# Point mutations in a minibinder against adenosylmethionine decarboxylase

The target was adenosylmethionine decarboxylase from Rhodobacterales.

Target sequence: MDQFIPGTHLLIDHRGGKGMTDAALLEKVMRGAAEAAGATVLSAHFHSFPDRAGVTGVLLLAESHISVHTWPEHDYAAFDIFVCGEGTGKKAADYLARALLPDWTQIRAVQRNHFSHPVS

Starting binder sequence: NEEYDQLERLLDRIERILERAEREGESGDEEIEREAEKVPNDHARPIALAITTAAAEGDKELAWYKLRRARARLAELRREAAQ

This is the structural model for those sequences.
């Protein structure tokens, strides 16, 4: 009676990385991250904001999704990597770091469909 | 903050590795990655990867620049945490 575990979300903060105003570069890099995770890309949708030059975008994957939203005015980009499979999200996160070269990152991992006991 | 102290010590170690690698004509990238994996927090590996990618490609100026940027970001985060 194994519990269904669809995967882990990685919530990734980048500061000081490349590509915050470049939707084409972000799509190329995020497709590489999906490949590193062994995921199949179904479609991609990216939008550039003319007023602040930021980008928002999503890759739809057969297994889940990867998304991005950037704030160049704050030198900040948020990525959400949701892929199934053990360790596959970490491979995608590593690919993003190698390709975009952030000065700083933070990563939080949230396992979906997992009940945790309160610990406080 | 224990996490920030851990990261600062890692950055200090990375600096020493880059200095030695430069004297010895090496990239230093593998040693830096090994040191980052010893740090028990989620920030260490991605930060180290930005530096090691530059070092492995032979771009020593970029590797040193990324180290300086990581130190600057850590200092900013410490100031924010103190508020």
């Amino acid at each position: 009676m194994d519990q269904f575990i669809p995967g882990t979300h990685l919530l990734i903060d980048h500061r000081g990385g490349k590509g915050m105003t470049d939707a084409a570069l972000l799509e190329k890099v995020m497709r590489g991250a999906a490949e590193a995770a062994g995921a199949t890309v179904l479609s991609a949708h990216f939008h550039s904001f003319p007023d602040r030059a930021g980008v928002t975008g999503v890759l739809l994957l057969a297994e889940s999704h990867i998304s991005v939203h950037t704030w160049p005015e704050h030198d900040y980009a948020a990525f959400d990597i949701f892929v199934c499979g053990e360790g596959t999200g970490k491979k995608a996160a590593d690919y993003l770091a190698r390709a975009l070269l952030p000065d700083w990152t933070q990563i939080r991992a949230v396992q979906r469909n997992h009940f945790s006991h309160p610990v406080s | 903050n224990e996490e920030y102290d851990q990261l600062e010590r890692l950055l200090d170690r990375i600096e020493r590795i880059l200095e030695r690698a430069e004297r010895e004509g090496e990239s230093g990238d593998e040693e830096i990655e090994r040191e980052a994996e010893k740090v028990p927090n989620d920030h260490a590996r991605p930060i180290a990867l930005a530096i090691t990618t530059a070092a492995a490609e032979g771009d020593k100026e970029l590797a040193w620049y990324k180290l300086r940027r990581a130190r600057a970001r850590l200092a900013e985060l410490r100031r924010e945490a103190a508020q």

All structures and binding changes described here were computed, not measured.

## H43Q

With H43Q, in the binder's third helix, the predicted strength of binding grew. Histidine had rested against target Q106 and hydrogen-bonded to the backbone of T105. Glutamine kept the Q106 contact but bonded to I107, farther along the same strand, and binder P46 also reached I107. A flexible amide may have suited this exposed backbone better. H43Q was carried forward.

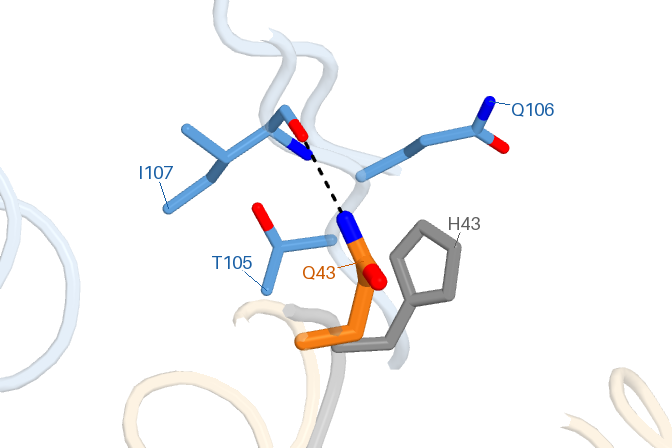
H43Q beside target T105, Q106 and I107, with the old side chain gray, the new one orange and target residues blue. Throughout, dashed lines are the polar contacts of just the one model drawn; some don't hold up in repeat predictions, and the text doesn't count them.

## R45M

With R45M, also in helix 3, binding was expected to stay about level with the running best. Arginine had formed a salt bridge with target D94 while sitting near the like charge of target R98. Methionine only grazed target K90 and D94, and binder P46 lost its I107 contact. Removing an attraction and a repulsion together may have evened out. R45 stayed.

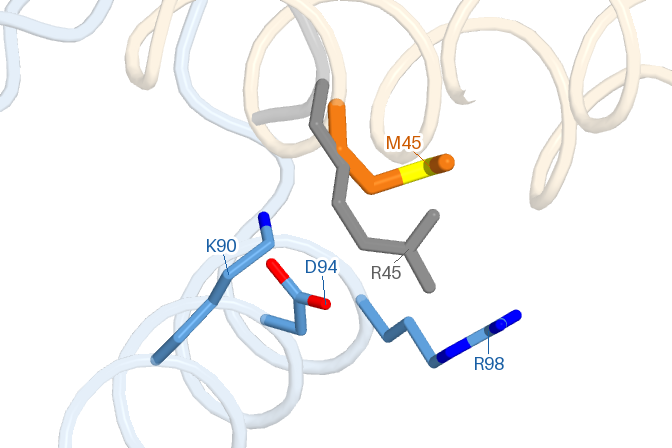
R45M with target K90, D94 and R98.

## K66I

The modelled interaction suffered badly with K66I, in helix 4. Lysine had hydrogen-bonded to the backbones of target G16 and L101, leaned on L101 and paired with D103. Isoleucine can make none of those polar bonds, which probably explained the loss, although the variant could not be placed reliably on the target. K66 was retained.

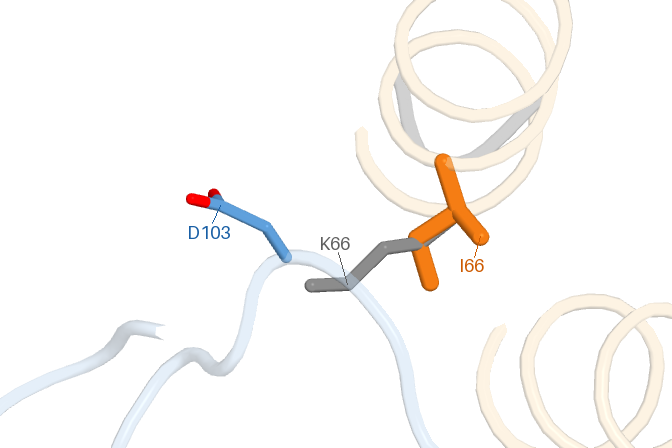
K66I near target D103, with the old binder laid onto the new pose.

## T53G

T53G, in helix 3, was a large predicted improvement on the running best. Threonine had pressed against target L101, whereas glycine hardly reached L101 or R98, and binder E57 gained a salt bridge with target K18. Glycine usually costs helix stability, so I suspect that removing the branched side chain let the helix seat better against the target loop. T53G joined H43Q.

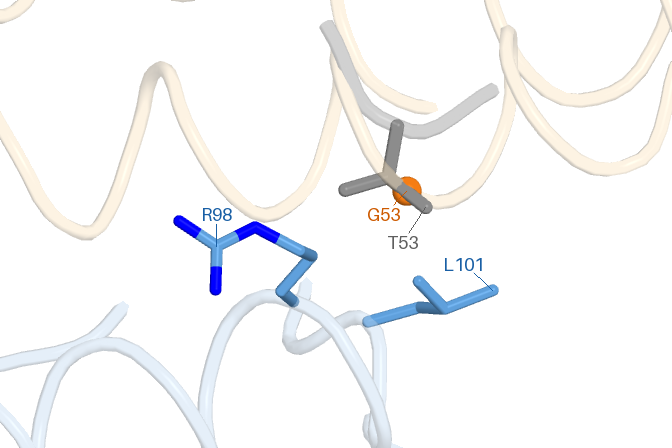
T53G with target R98 and L101.

## A70S

For the A70S variant, predicted binding strength shrank sharply. This helix 4 alanine had just brushed target D103 and W104, and serine added a hydrogen bond to the D103 backbone. Binder L49 and L62 gained contacts, but Q43 and P46 let go of target I107, and binder D42 lost a salt bridge with target K90. Satisfying the hydroxyl may have shifted the binder at their expense. A70 stayed.

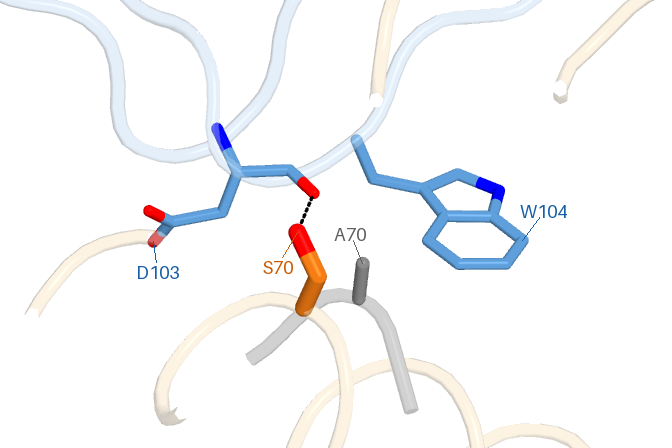
A70S with target D103 and W104.

## E57D

With E57D, in helix 3, binding was expected to decrease relative to the running best. Glutamate had paired with K18 in a target loop, while aspartate made no lasting contact. The charge was the same, but a side chain one methylene shorter apparently could not span the gap. E57 was kept.

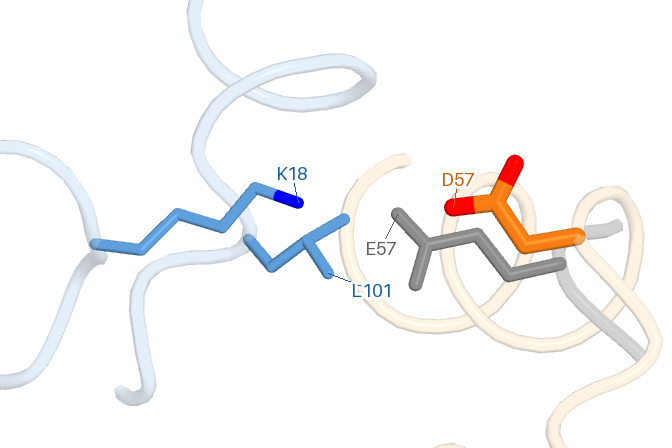
E57D with target K18 and L101.

## E57R

The predicted interaction suffered heavily with E57R. Arginine exchanged the salt bridge to target K18 for a hydrogen bond to the backbone of target R98, which binder L49 now also touched. Binder D42 lost its pairing with target K90, and binder K66 its packing against D103. Together with E57D, this suggested a need for both reach and negative charge. The mutation was dropped.

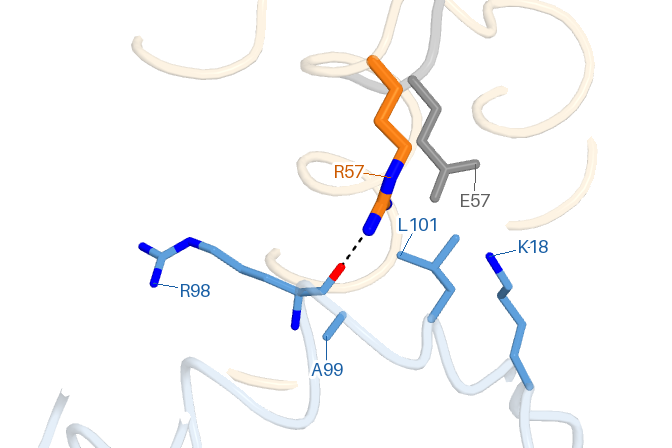
E57R with target K18, R98, A99 and L101.

## Q43H

Q43H, restoring the starting residue, was a large predicted regression from the running best. Glutamine had by now been bonding to the backbones of both target T105 and I107. Histidine touched target W104 and Q106 but kept only the T105 bond, and binder D42 lost its salt bridge with target K90. The amide's ability to donate and accept at once may have been its advantage. Q43 stayed.

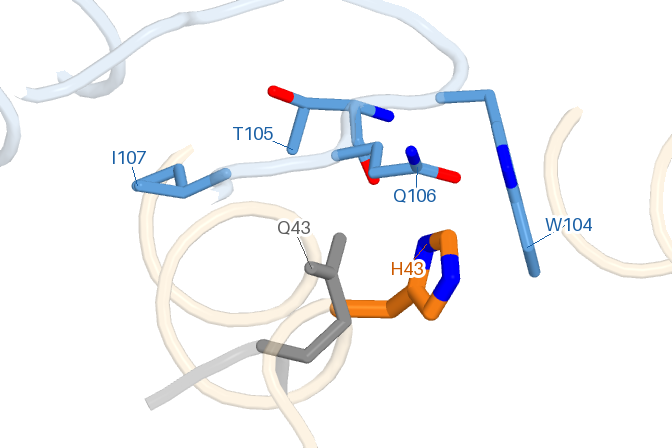
Q43H with target W104, T105, Q106 and I107.

## A50L

With A50L, in helix 3, the computed strength of binding fell steeply. Alanine had nestled against L101 and P102 in a target loop. The leucine variant gave no dependable binding geometry, so its contacts were uncertain, but there was probably too little room for the larger side chain. A50 was retained.

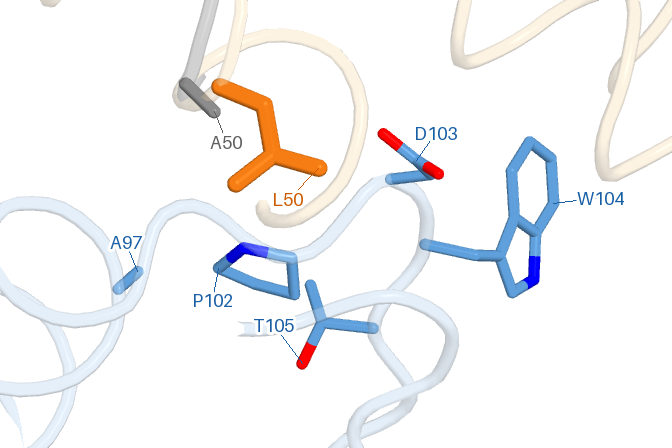
A50L near target A97, P102, D103, W104 and T105, with the old binder laid onto the new pose.

## Q43L

Once Q43L was introduced, binding was expected to weaken relative to the running best. Leucine lay against target W104, giving up glutamine's contact with Q106 and its hydrogen bonds to T105 and I107. A hydrophobic contact seemed a poor exchange for polar bonds to the strand. Glutamine again stayed.

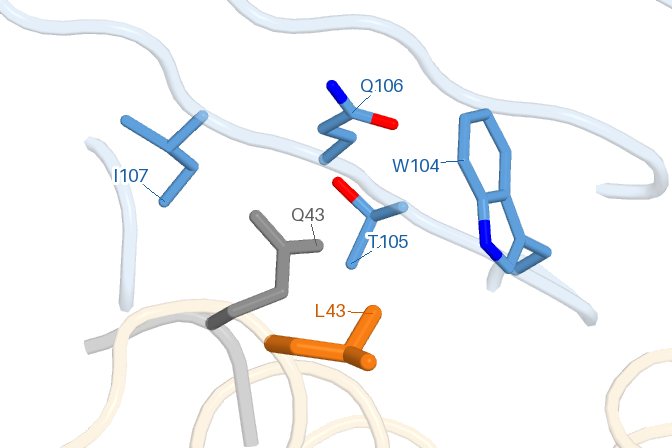
Q43L with target W104, T105, Q106 and I107.

## L74E

The modelled interaction suffered with L74E, in helix 4. Both side chains touched target W104, although binder K66 lost its packing against target D103. The contacts explained little, but placing a carboxylate against the indole plausibly carried a desolvation cost that leucine avoided. L74 was kept.

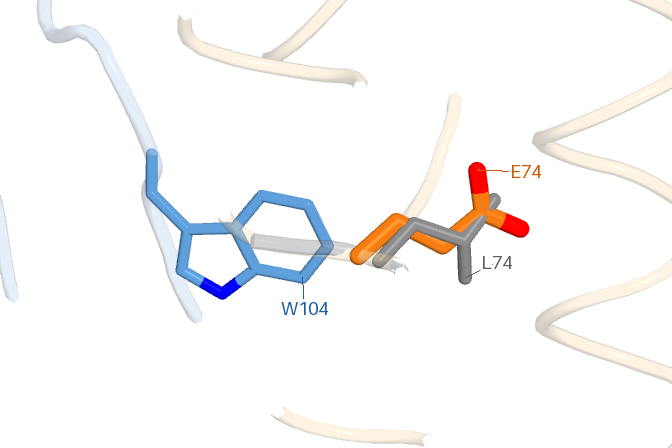
L74E with target W104.

## P46L

P46L, early in helix 3, was a predicted improvement on the running best. Proline had touched only T105 and I107 on the target strand. Leucine kept both and also reached A93, D94 and A97 on the target helix, apparently filling the groove between them. Binder D42 and L49 gained contacts with target I107 and R98 respectively, while binder Q43 lost its I107 hydrogen bond. P46L was carried forward with H43Q and T53G.

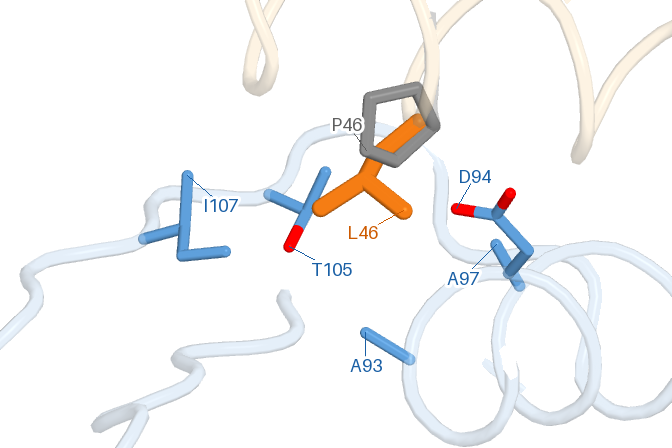
P46L with target A93, D94, A97, T105 and I107.

## L46G

For the L46G variant, predicted binding strength shrank. Where leucine had spanned helix and strand, glycine only skimmed target A97 and T105. Binder Q43 picked up a contact with target W104, but that seemingly could not make up for an emptied groove. L46 stayed.

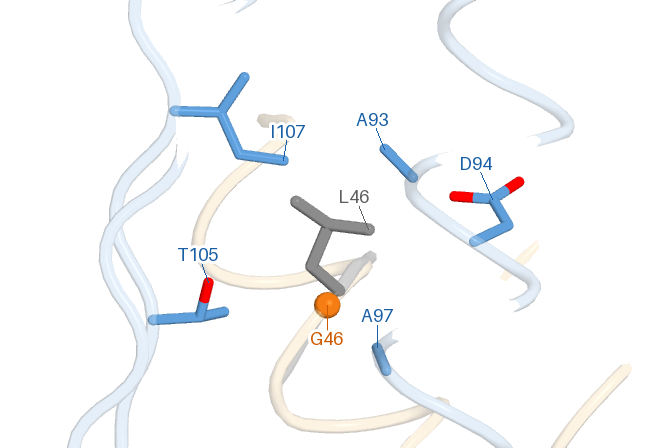
L46G with target A93, D94, A97, T105 and I107.

## A70Q

With A70Q, binding was expected to fall far below the running best. Glutamine rested against target W104, which alanine had scarcely reached, so the contacts alone did not explain the loss. Since serine had also fared badly, the position probably tolerated little extra bulk or polarity. A70 was retained.

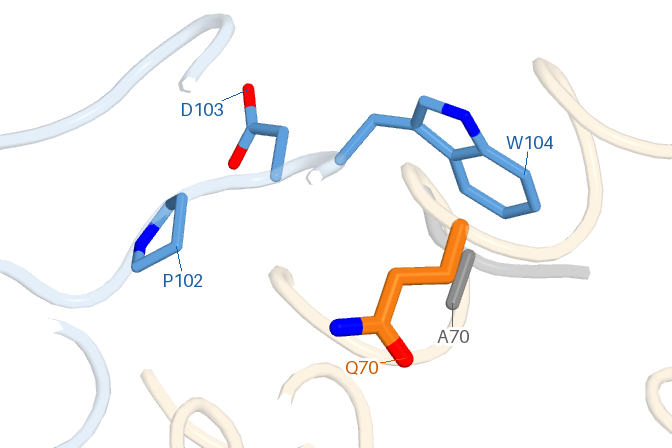
A70Q with target P102, D103 and W104.

## K66T

The predicted interaction suffered greatly with K66T. Threonine made only glancing contact with target P102, losing lysine's backbone bonds to G16 and L101 and its salt bridge with D103. Binder L62 reached target L101 and binder R69 paired with target D75, without rescuing the variant. As with isoleucine, the likely problem was the missing long, charged side chain. K66 stayed.

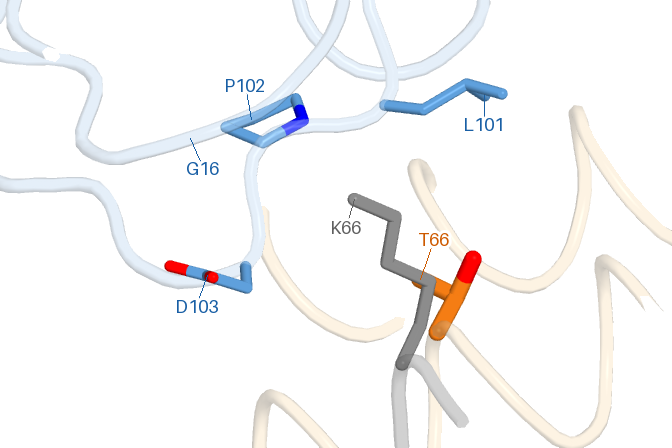
K66T with target G16, L101, P102 and D103.

## L77V

L77V, in helix 4, brought essentially no predicted change from the running best. Valine kept leucine's contact with target W104, suggesting that either nonpolar side chain would serve. Binder R73 gained salt bridges with target D75 and D103, while binder D42 lost touch with target I107. The mutation was not carried forward.

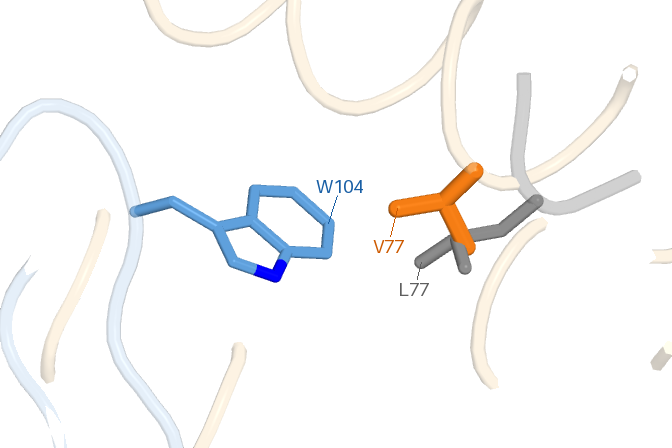
L77V with target W104.

## The final design: H43Q, P46L and T53G

The best design carried H43Q, P46L and T53G. It was predicted to bind far better than the starting binder, and its interface was modelled with confidence.

Final binder sequence: NEEYDQLERLLDRIERILERAEREGESGDEEIEREAEKVPNDQARLIALAITGAAAEGDKELAWYKLRRARARLAELRREAAQ

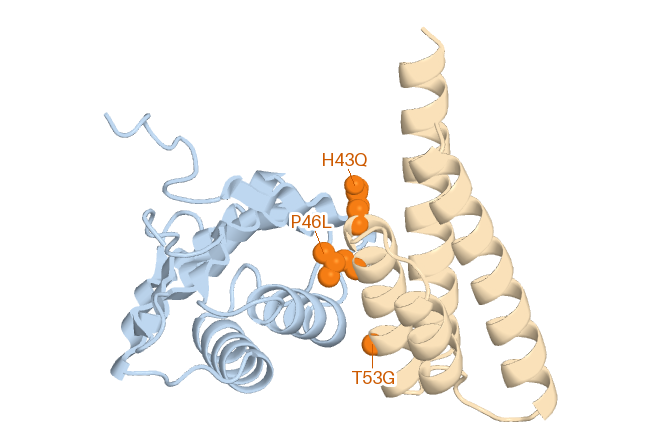
The final complex, with the target pale blue, the binder pale orange and the side chains that differ from the start as orange spheres.

The predictions favored a binder that combined polar bonds to the target's exposed backbone with a close fit over the adjoining helix and loop. On binder helix 3, that meant glutamine at 43, rather than histidine or leucine, to hydrogen-bond to the target strand, and leucine at 46 to fill the groove beside it. Position 57 did best with glutamate, long enough to reach target K18. The residues facing target L101 were best kept small, with alanine at 50 and glycine at 53.

On binder helix 4, the predictions strongly favored lysine at 66, linking the target's G16 and L101 backbones with D103, and alanine at 70. Near target W104, binder position 74 preferred leucine to an acid, while 77 accepted leucine or valine. The changes to avoid were shortening or reversing the charge-bearing side chain at 57, replacing the lysine at 66, emptying position 46, and adding bulk at 50 or polar groups at 70, even when the new side chain made a contact of its own.